# Reshaping a nanobody against a Bermanella Hpt domain protein

The target is an Hpt domain protein from Bermanella: MSSIDQHQMSELKEIMEDDFQDLIDTYLRDTERKLSDIQQALDAGDSQKVGELAHSLKGASANICALPLSELCATLERQGKSNDLQSSPQILQSIQTEYQSVKTALNQL

The starting nanobody, numbered sequentially along its chain: QVQLQESGGGLVQAGGSLRLSCAASGNITKFEEMGWYRQAPGKEREFVAGILIINTDYADSVKGRFTISRDNAKNTVYLQMNSLKPEDTAVYYCAADDFFKGKKYWGQGTQVTVSS

All structures and effects on binding described here come from computational prediction, not laboratory measurement.

## 1. D57Y/F100G

The double swap D57Y/F100G reduces predicted binding relative to the starting nanobody, our first reference. In that reference, Asp57 in CDR2 forms a salt bridge with target Lys58, while Phe100 in CDR3 rests against target Met16 and Asp22. The mutant gives up both the charge and that ring and cannot be placed reliably. Either swap could be responsible, and neither is kept.

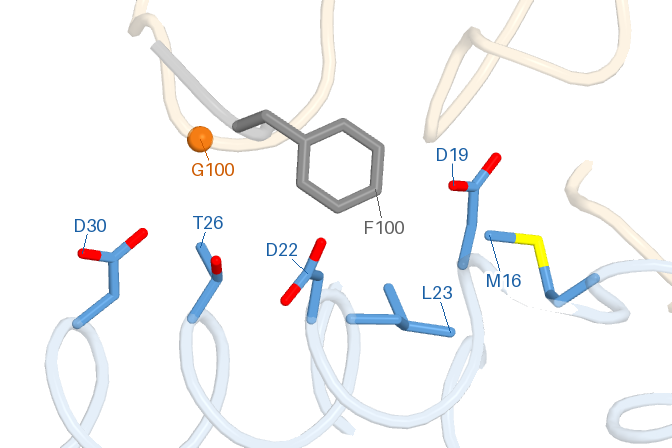
F100G, with the old side chain gray, the new residue orange, and target residues including Met16 and Asp22 blue. Here and below, any dashes link polar atoms that lie close in one sampled model; the text goes by what most predictions agree on, which may be fewer bonds.

## 2. I53Y

With I53Y in CDR2, the modelled interface deteriorates. Ile53 nestles among target Leu12, Ile15, Met16, Leu23 and Asn63, and its backbone hydrogen-bonds to Asn63. A bulkier tyrosine may be hard to accommodate in this version of the nanobody, though the mutant's placement is too uncertain to tell. The reference stands.

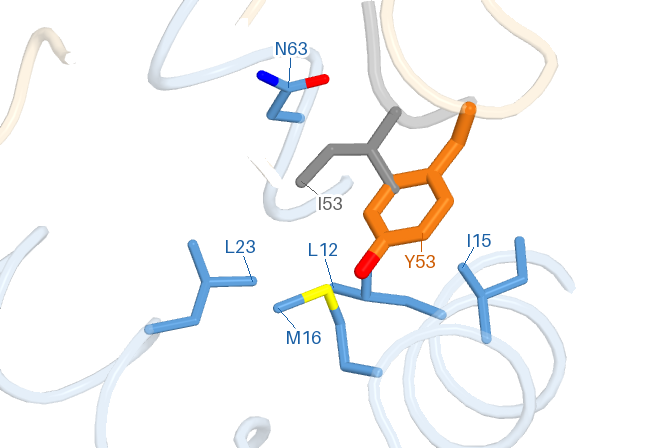
I53Y overlaid on the reference pose, among target Leu12, Ile15, Met16, Leu23 and Asn63.

## 3. I54L

I54L in CDR2 leaves predicted binding about the same. Leucine touches target Gln8 and Glu11, whereas isoleucine touches Leu12. The binder's Leu52 and Ile53 shed some contacts while its Phe99 reaches target Ala60, so the changes may cancel. The swap is not kept.

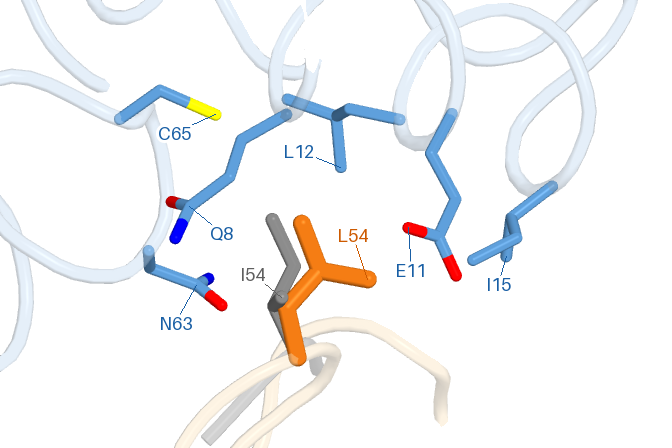
I54L beside target Gln8, Glu11 and Leu12.

## 4. N55G

N55G in CDR2 brings a predicted gain. Asn55 only grazes target Ala62, glycine has no lasting contact, and binder Leu52 loses its contact with target Asn63. New contacts therefore do not explain the gain; glycine's backbone freedom may let the loop turn more comfortably. This mutant becomes the reference.

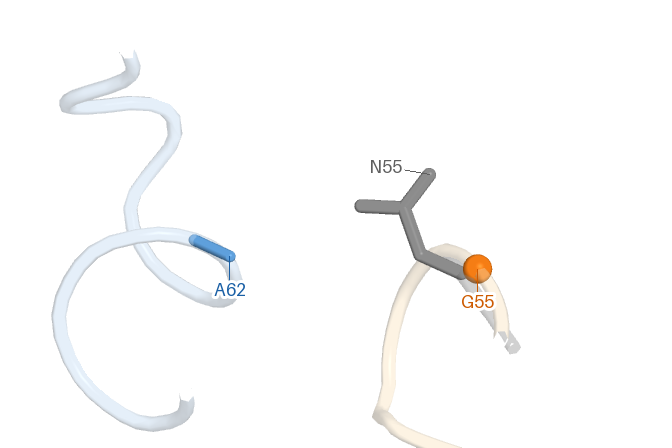
N55G next to target Ala62.

## 5. D57I

The predicted effect of D57I is strongly negative. Isoleucine cannot replace the salt bridge from Asp57 to target Lys58, and no dependable binding arrangement emerges. Because this swap comes alone, it suggests that the charge pair matters. Asp57 stays.

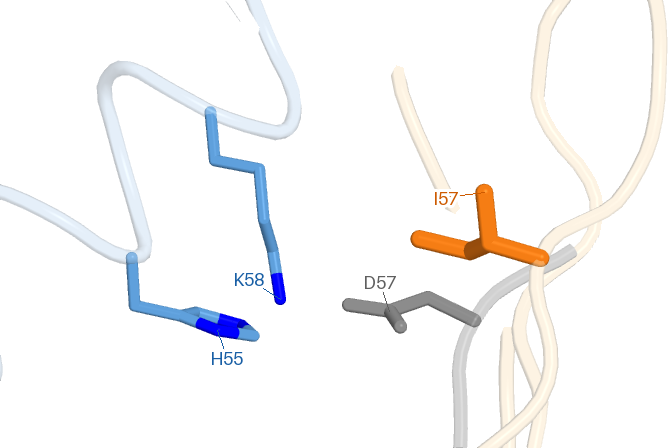
D57I near target His55 and Lys58.

## 6. I54L

Repeated with Gly55 in place, I54L again leaves predicted binding essentially unchanged. Contact shifts from target Gln8 and Leu12 to Glu11. Either aliphatic side chain seems acceptable along this helix, and the reference keeps isoleucine.

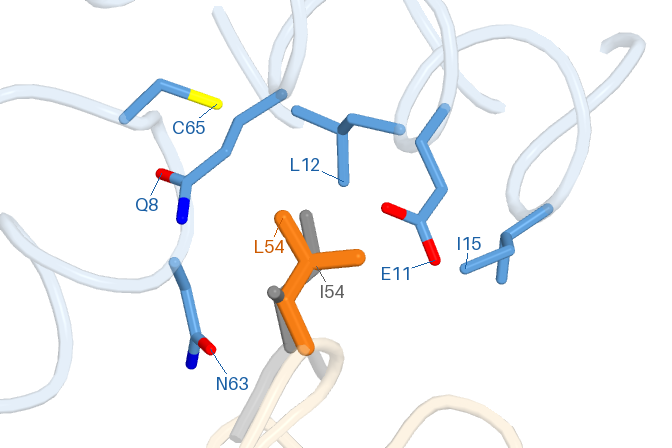
I54L alongside target Gln8, Glu11, Leu12 and Ile15.

## 7. D97E

D97E in CDR3 has a neutral predicted effect. Neither aspartate nor the longer glutamate engages the target consistently, and the charge is conserved, which probably explains the indifference. The swap is set aside.

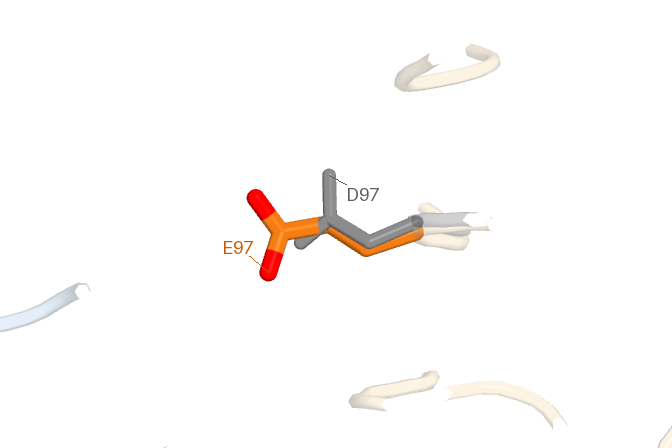
D97E, with no target residue near enough to draw.

## 8. F99K

After F99K in CDR3, the modelled interaction is about as strong as before. Phe99 lies against target Leu23, Thr26 and Tyr27. Lysine retains only Thr26 and brings its positive charge close to target Lys34. The contacts do not explain why this is tolerated. Phe99 remains.

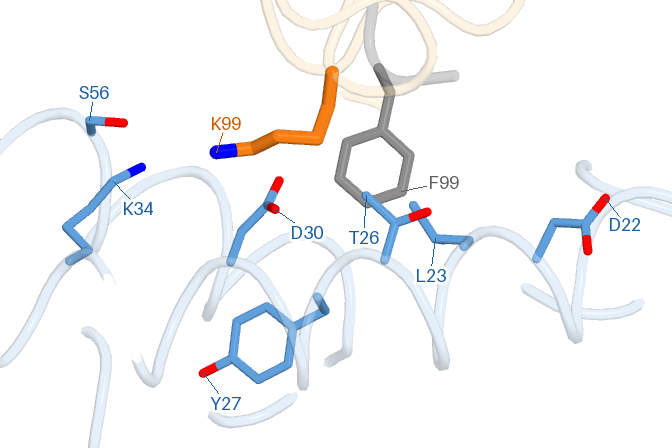
F99K with target Leu23, Thr26, Tyr27 and Lys34.

## 9. L52Y

L52Y in CDR2 gives a predicted loss. Leucine touches target Gly59, while tyrosine also covers Ala62 and Asn63, and binder Ile53 picks up target Leu12. More contact need not mean a better fit: the ring may crowd this stretch of helix. Leu52 is retained.

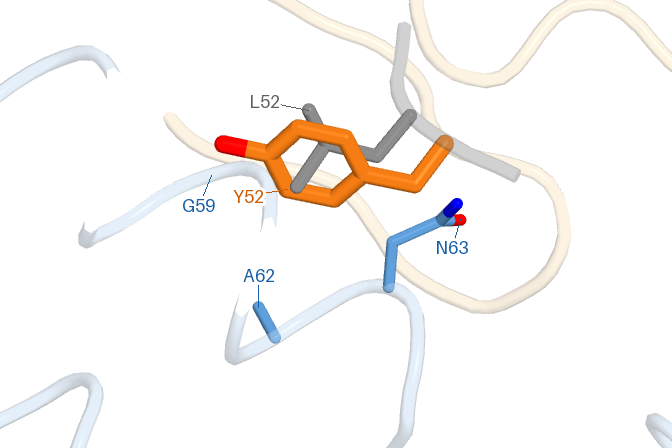
L52Y facing target Gly59, Ala62 and Asn63.

## 10. M34I

The modelled interface improves with M34I in CDR1. Neither residue makes persistent contact with the target, so the effect is presumably indirect. This position usually points into the nanobody core, where a branched side chain might steady the loop. The new reference carries M34I/N55G.

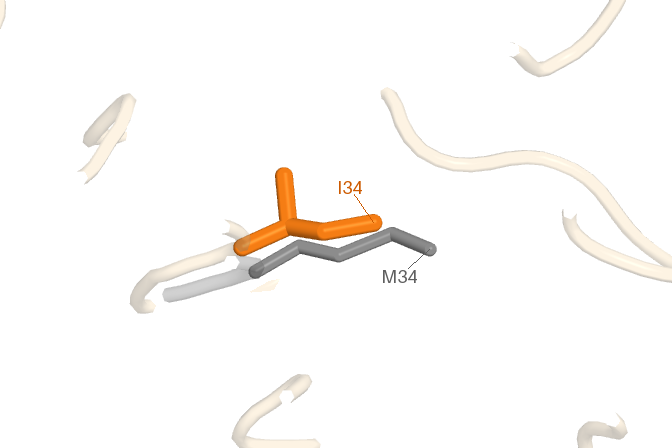
M34I, with no target residue within drawing range.

## 11. K30H

K30H in CDR1 weakens the modelled interaction. Lys30 leans on target Met16 and forms a salt bridge with Asp19. Histidine, shorter and mostly uncharged, merely brushes Asp19, and binder Ile53 loses target Ile15. The missing charge pair is a likely cause, and the swap is dropped.

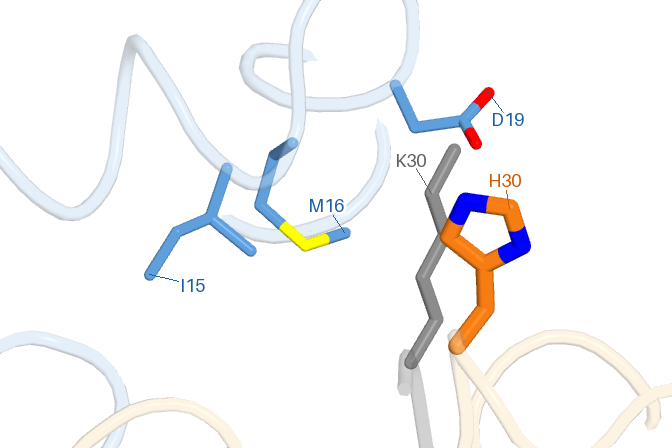
K30H near target Ile15, Met16 and Asp19.

## 12. L52V

L52V produces a large predicted loss. Leu52 only skims target Gly59, Ala62 and Asn63 in the current reference, yet the valine mutant has no trustworthy placement. Such light contacts do not account for so large an effect. Since tyrosine also fares poorly, leucine's particular shape may matter, and it stays.

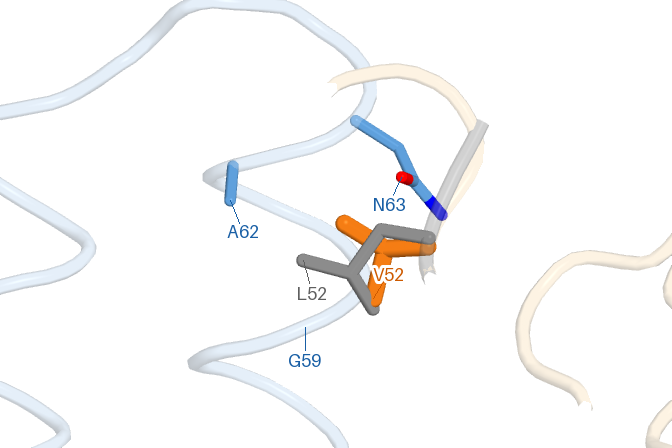
L52V opposite target Gly59, Ala62 and Asn63.

## 13. I54K/D57W

Predicted binding is sharply reduced by I54K/D57W. In the reference, Ile54 sits against target Gln8, Glu11 and Leu12, and Asp57 pairs with target Lys58. The mutant finds no convincing position. Losing the salt bridge could suffice, as D57I suggests, but the two effects cannot be separated. Both swaps are discarded.

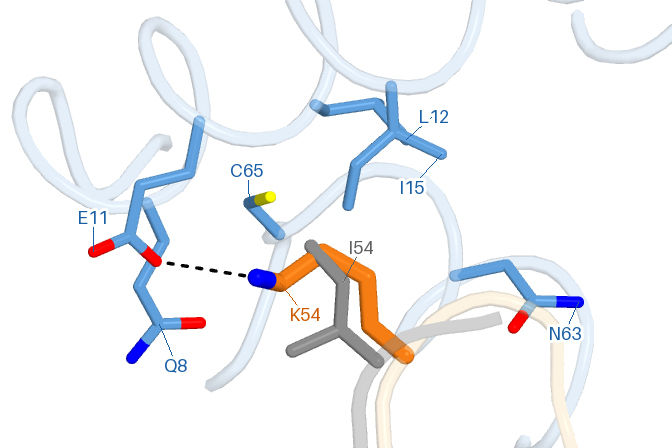
I54K beside target Gln8, Glu11 and Leu12.

## 14. E32A/I53Y

E32A/I53Y delivers a large predicted gain and becomes part of the reference. In CDR1, Glu32 touches target Ala60 and hydrogen-bonds to its backbone; alanine gives up both contacts. Tyr53 keeps isoleucine's contacts with target Met16, Leu23 and Asn63 and trades Ile15 for Leu12. Both positions retain their backbone hydrogen bonds to Asn63.

Elsewhere, binder Tyr37 gains a hydrogen bond to target His55, Glu46 a salt bridge to target Lys81, and Phe99 a contact with target Ala60, while Lys30 leaves target Met16. I53Y alone is unfavorable in the starting nanobody, so context evidently matters. Trimming Glu32 may let the binder settle differently, but E32A is never tested alone, and M34I/N55G is now present too.

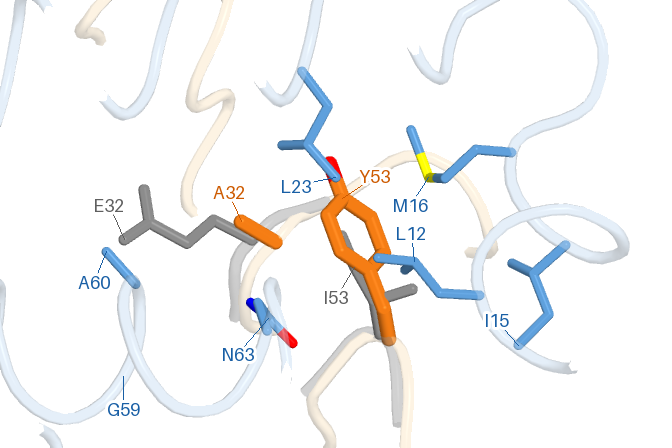
E32A/I53Y among target Leu12, Met16, Leu23, Ala60 and Asn63.

## 15. Y53F

The predicted effect of Y53F is negative. Phenylalanine meets the same target residues and preserves the backbone hydrogen bond, but binder Phe99 loses target Asp30 and Ala60. The tyrosine hydroxyl may influence how the whole nanobody sits, although no hydrogen bond of its own is evident. Tyr53 stays.

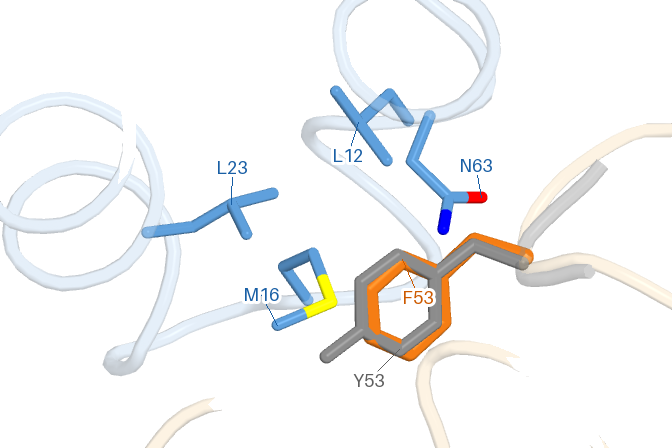
Y53F amid target Leu12, Met16, Leu23 and Asn63.

## 16. I54D

With I54D, the modelled interface deteriorates badly. Ile54 now spans target Gln8, Glu11, Leu12 and Ile15, whereas the mutant's position is unresolved. Aspartate would put a negative charge beside Glu11 and two hydrophobic residues, a plausible mismatch. The reference holds.

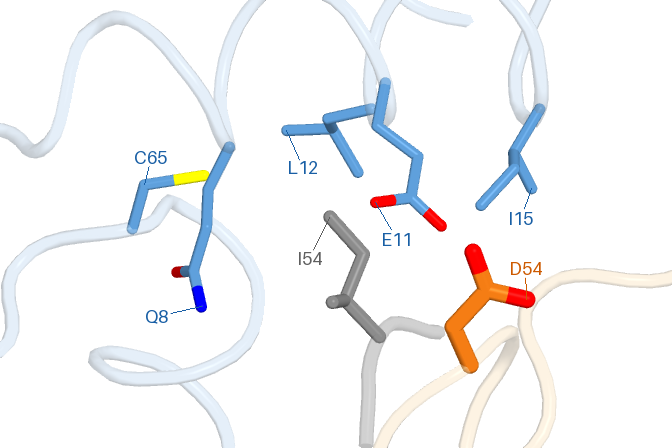
I54D superimposed on the reference pose, near target Gln8, Glu11, Leu12 and Ile15.

## 17. Y53Q/F100R

Y53Q/F100R makes the modelled interaction much weaker. The binder's Tyr53 and Phe100 both contact target Met16 and Leu23, and with polar replacements no reliable complex emerges. Glutamine and arginine probably suit this greasy patch poorly, though their separate contributions are unknown. Neither is carried forward.

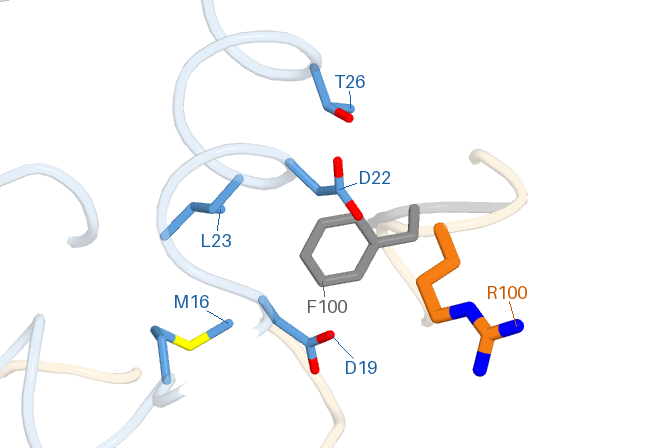
F100R laid onto the reference pose, near target Met16, Asp19, Asp22 and Leu23.

## 18. F99L

F99L leads to a large predicted loss and is not kept. Phe99 reaches target Leu23, Thr26, Tyr27, Asp30 and Ala60; leucine holds only Thr26. Although binder Phe100 gains target Asp19, the hydrogen bonds from binder Glu33 and Tyr37 to target His55 vanish, as does the salt bridge from Glu46 to target Lys81. Given that F99K is tolerated earlier, the ring may matter mainly in the present arrangement.

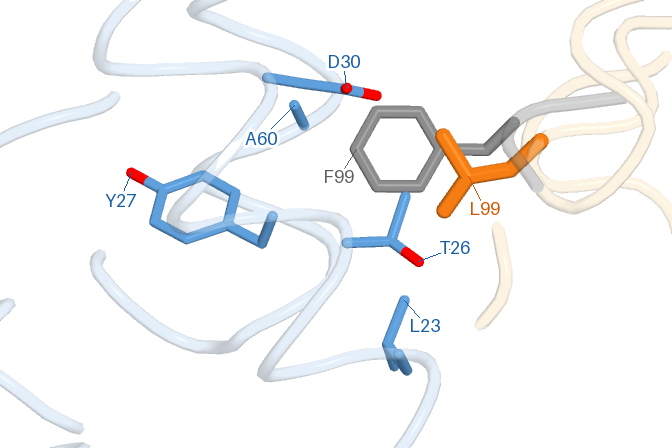
F99L with target Leu23, Thr26, Tyr27, Asp30 and Ala60.

## What the predictions favor

The best design is mutant 14, carrying E32A/M34I/I53Y/N55G, with a confidently modelled interface and predicted binding far better than at the start: QVQLQESGGGLVQAGGSLRLSCAASGNITKFAEIGWYRQAPGKEREFVAGILYIGTDYADSVKGRFTISRDNAKNTVYLQMNSLKPEDTAVYYCAADDFFKGKKYWGQGTQVTVSS

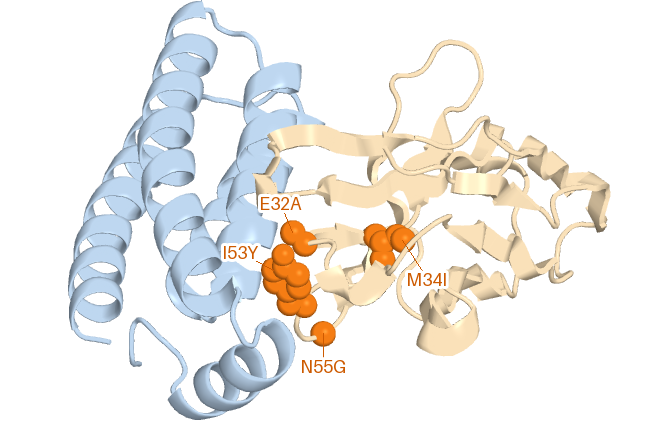
The whole final complex, with the target pale blue, the nanobody pale orange and the side chains changed by E32A/M34I/I53Y/N55G as orange spheres.

The predictions favor hydrophobic cover for target Leu12, Ile15, Met16 and Leu23, supplied by binder Tyr53, Phe100 and an aliphatic residue at 54, with Phe99 extending toward target Tyr27 and Ala60. Tyr53 is favored in the company of Ala32, Ile34 and Gly55, the last two apparently helping indirectly.

Around this patch, the favored binder pairs Lys30 with target Asp19, Asp57 with target Lys58 and Glu46 with target Lys81. Its Glu33 and Tyr37 hydrogen-bond to target His55, which Phe47 also touches, and its backbone at 32 and 53 holds target Asn63.

The predictions argue against removing the charges at binder positions 30 and 57, placing an acid at 54, exchanging Leu52 for valine or tyrosine, and, in the final arrangement, trimming Tyr53 to phenylalanine or Phe99 to leucine.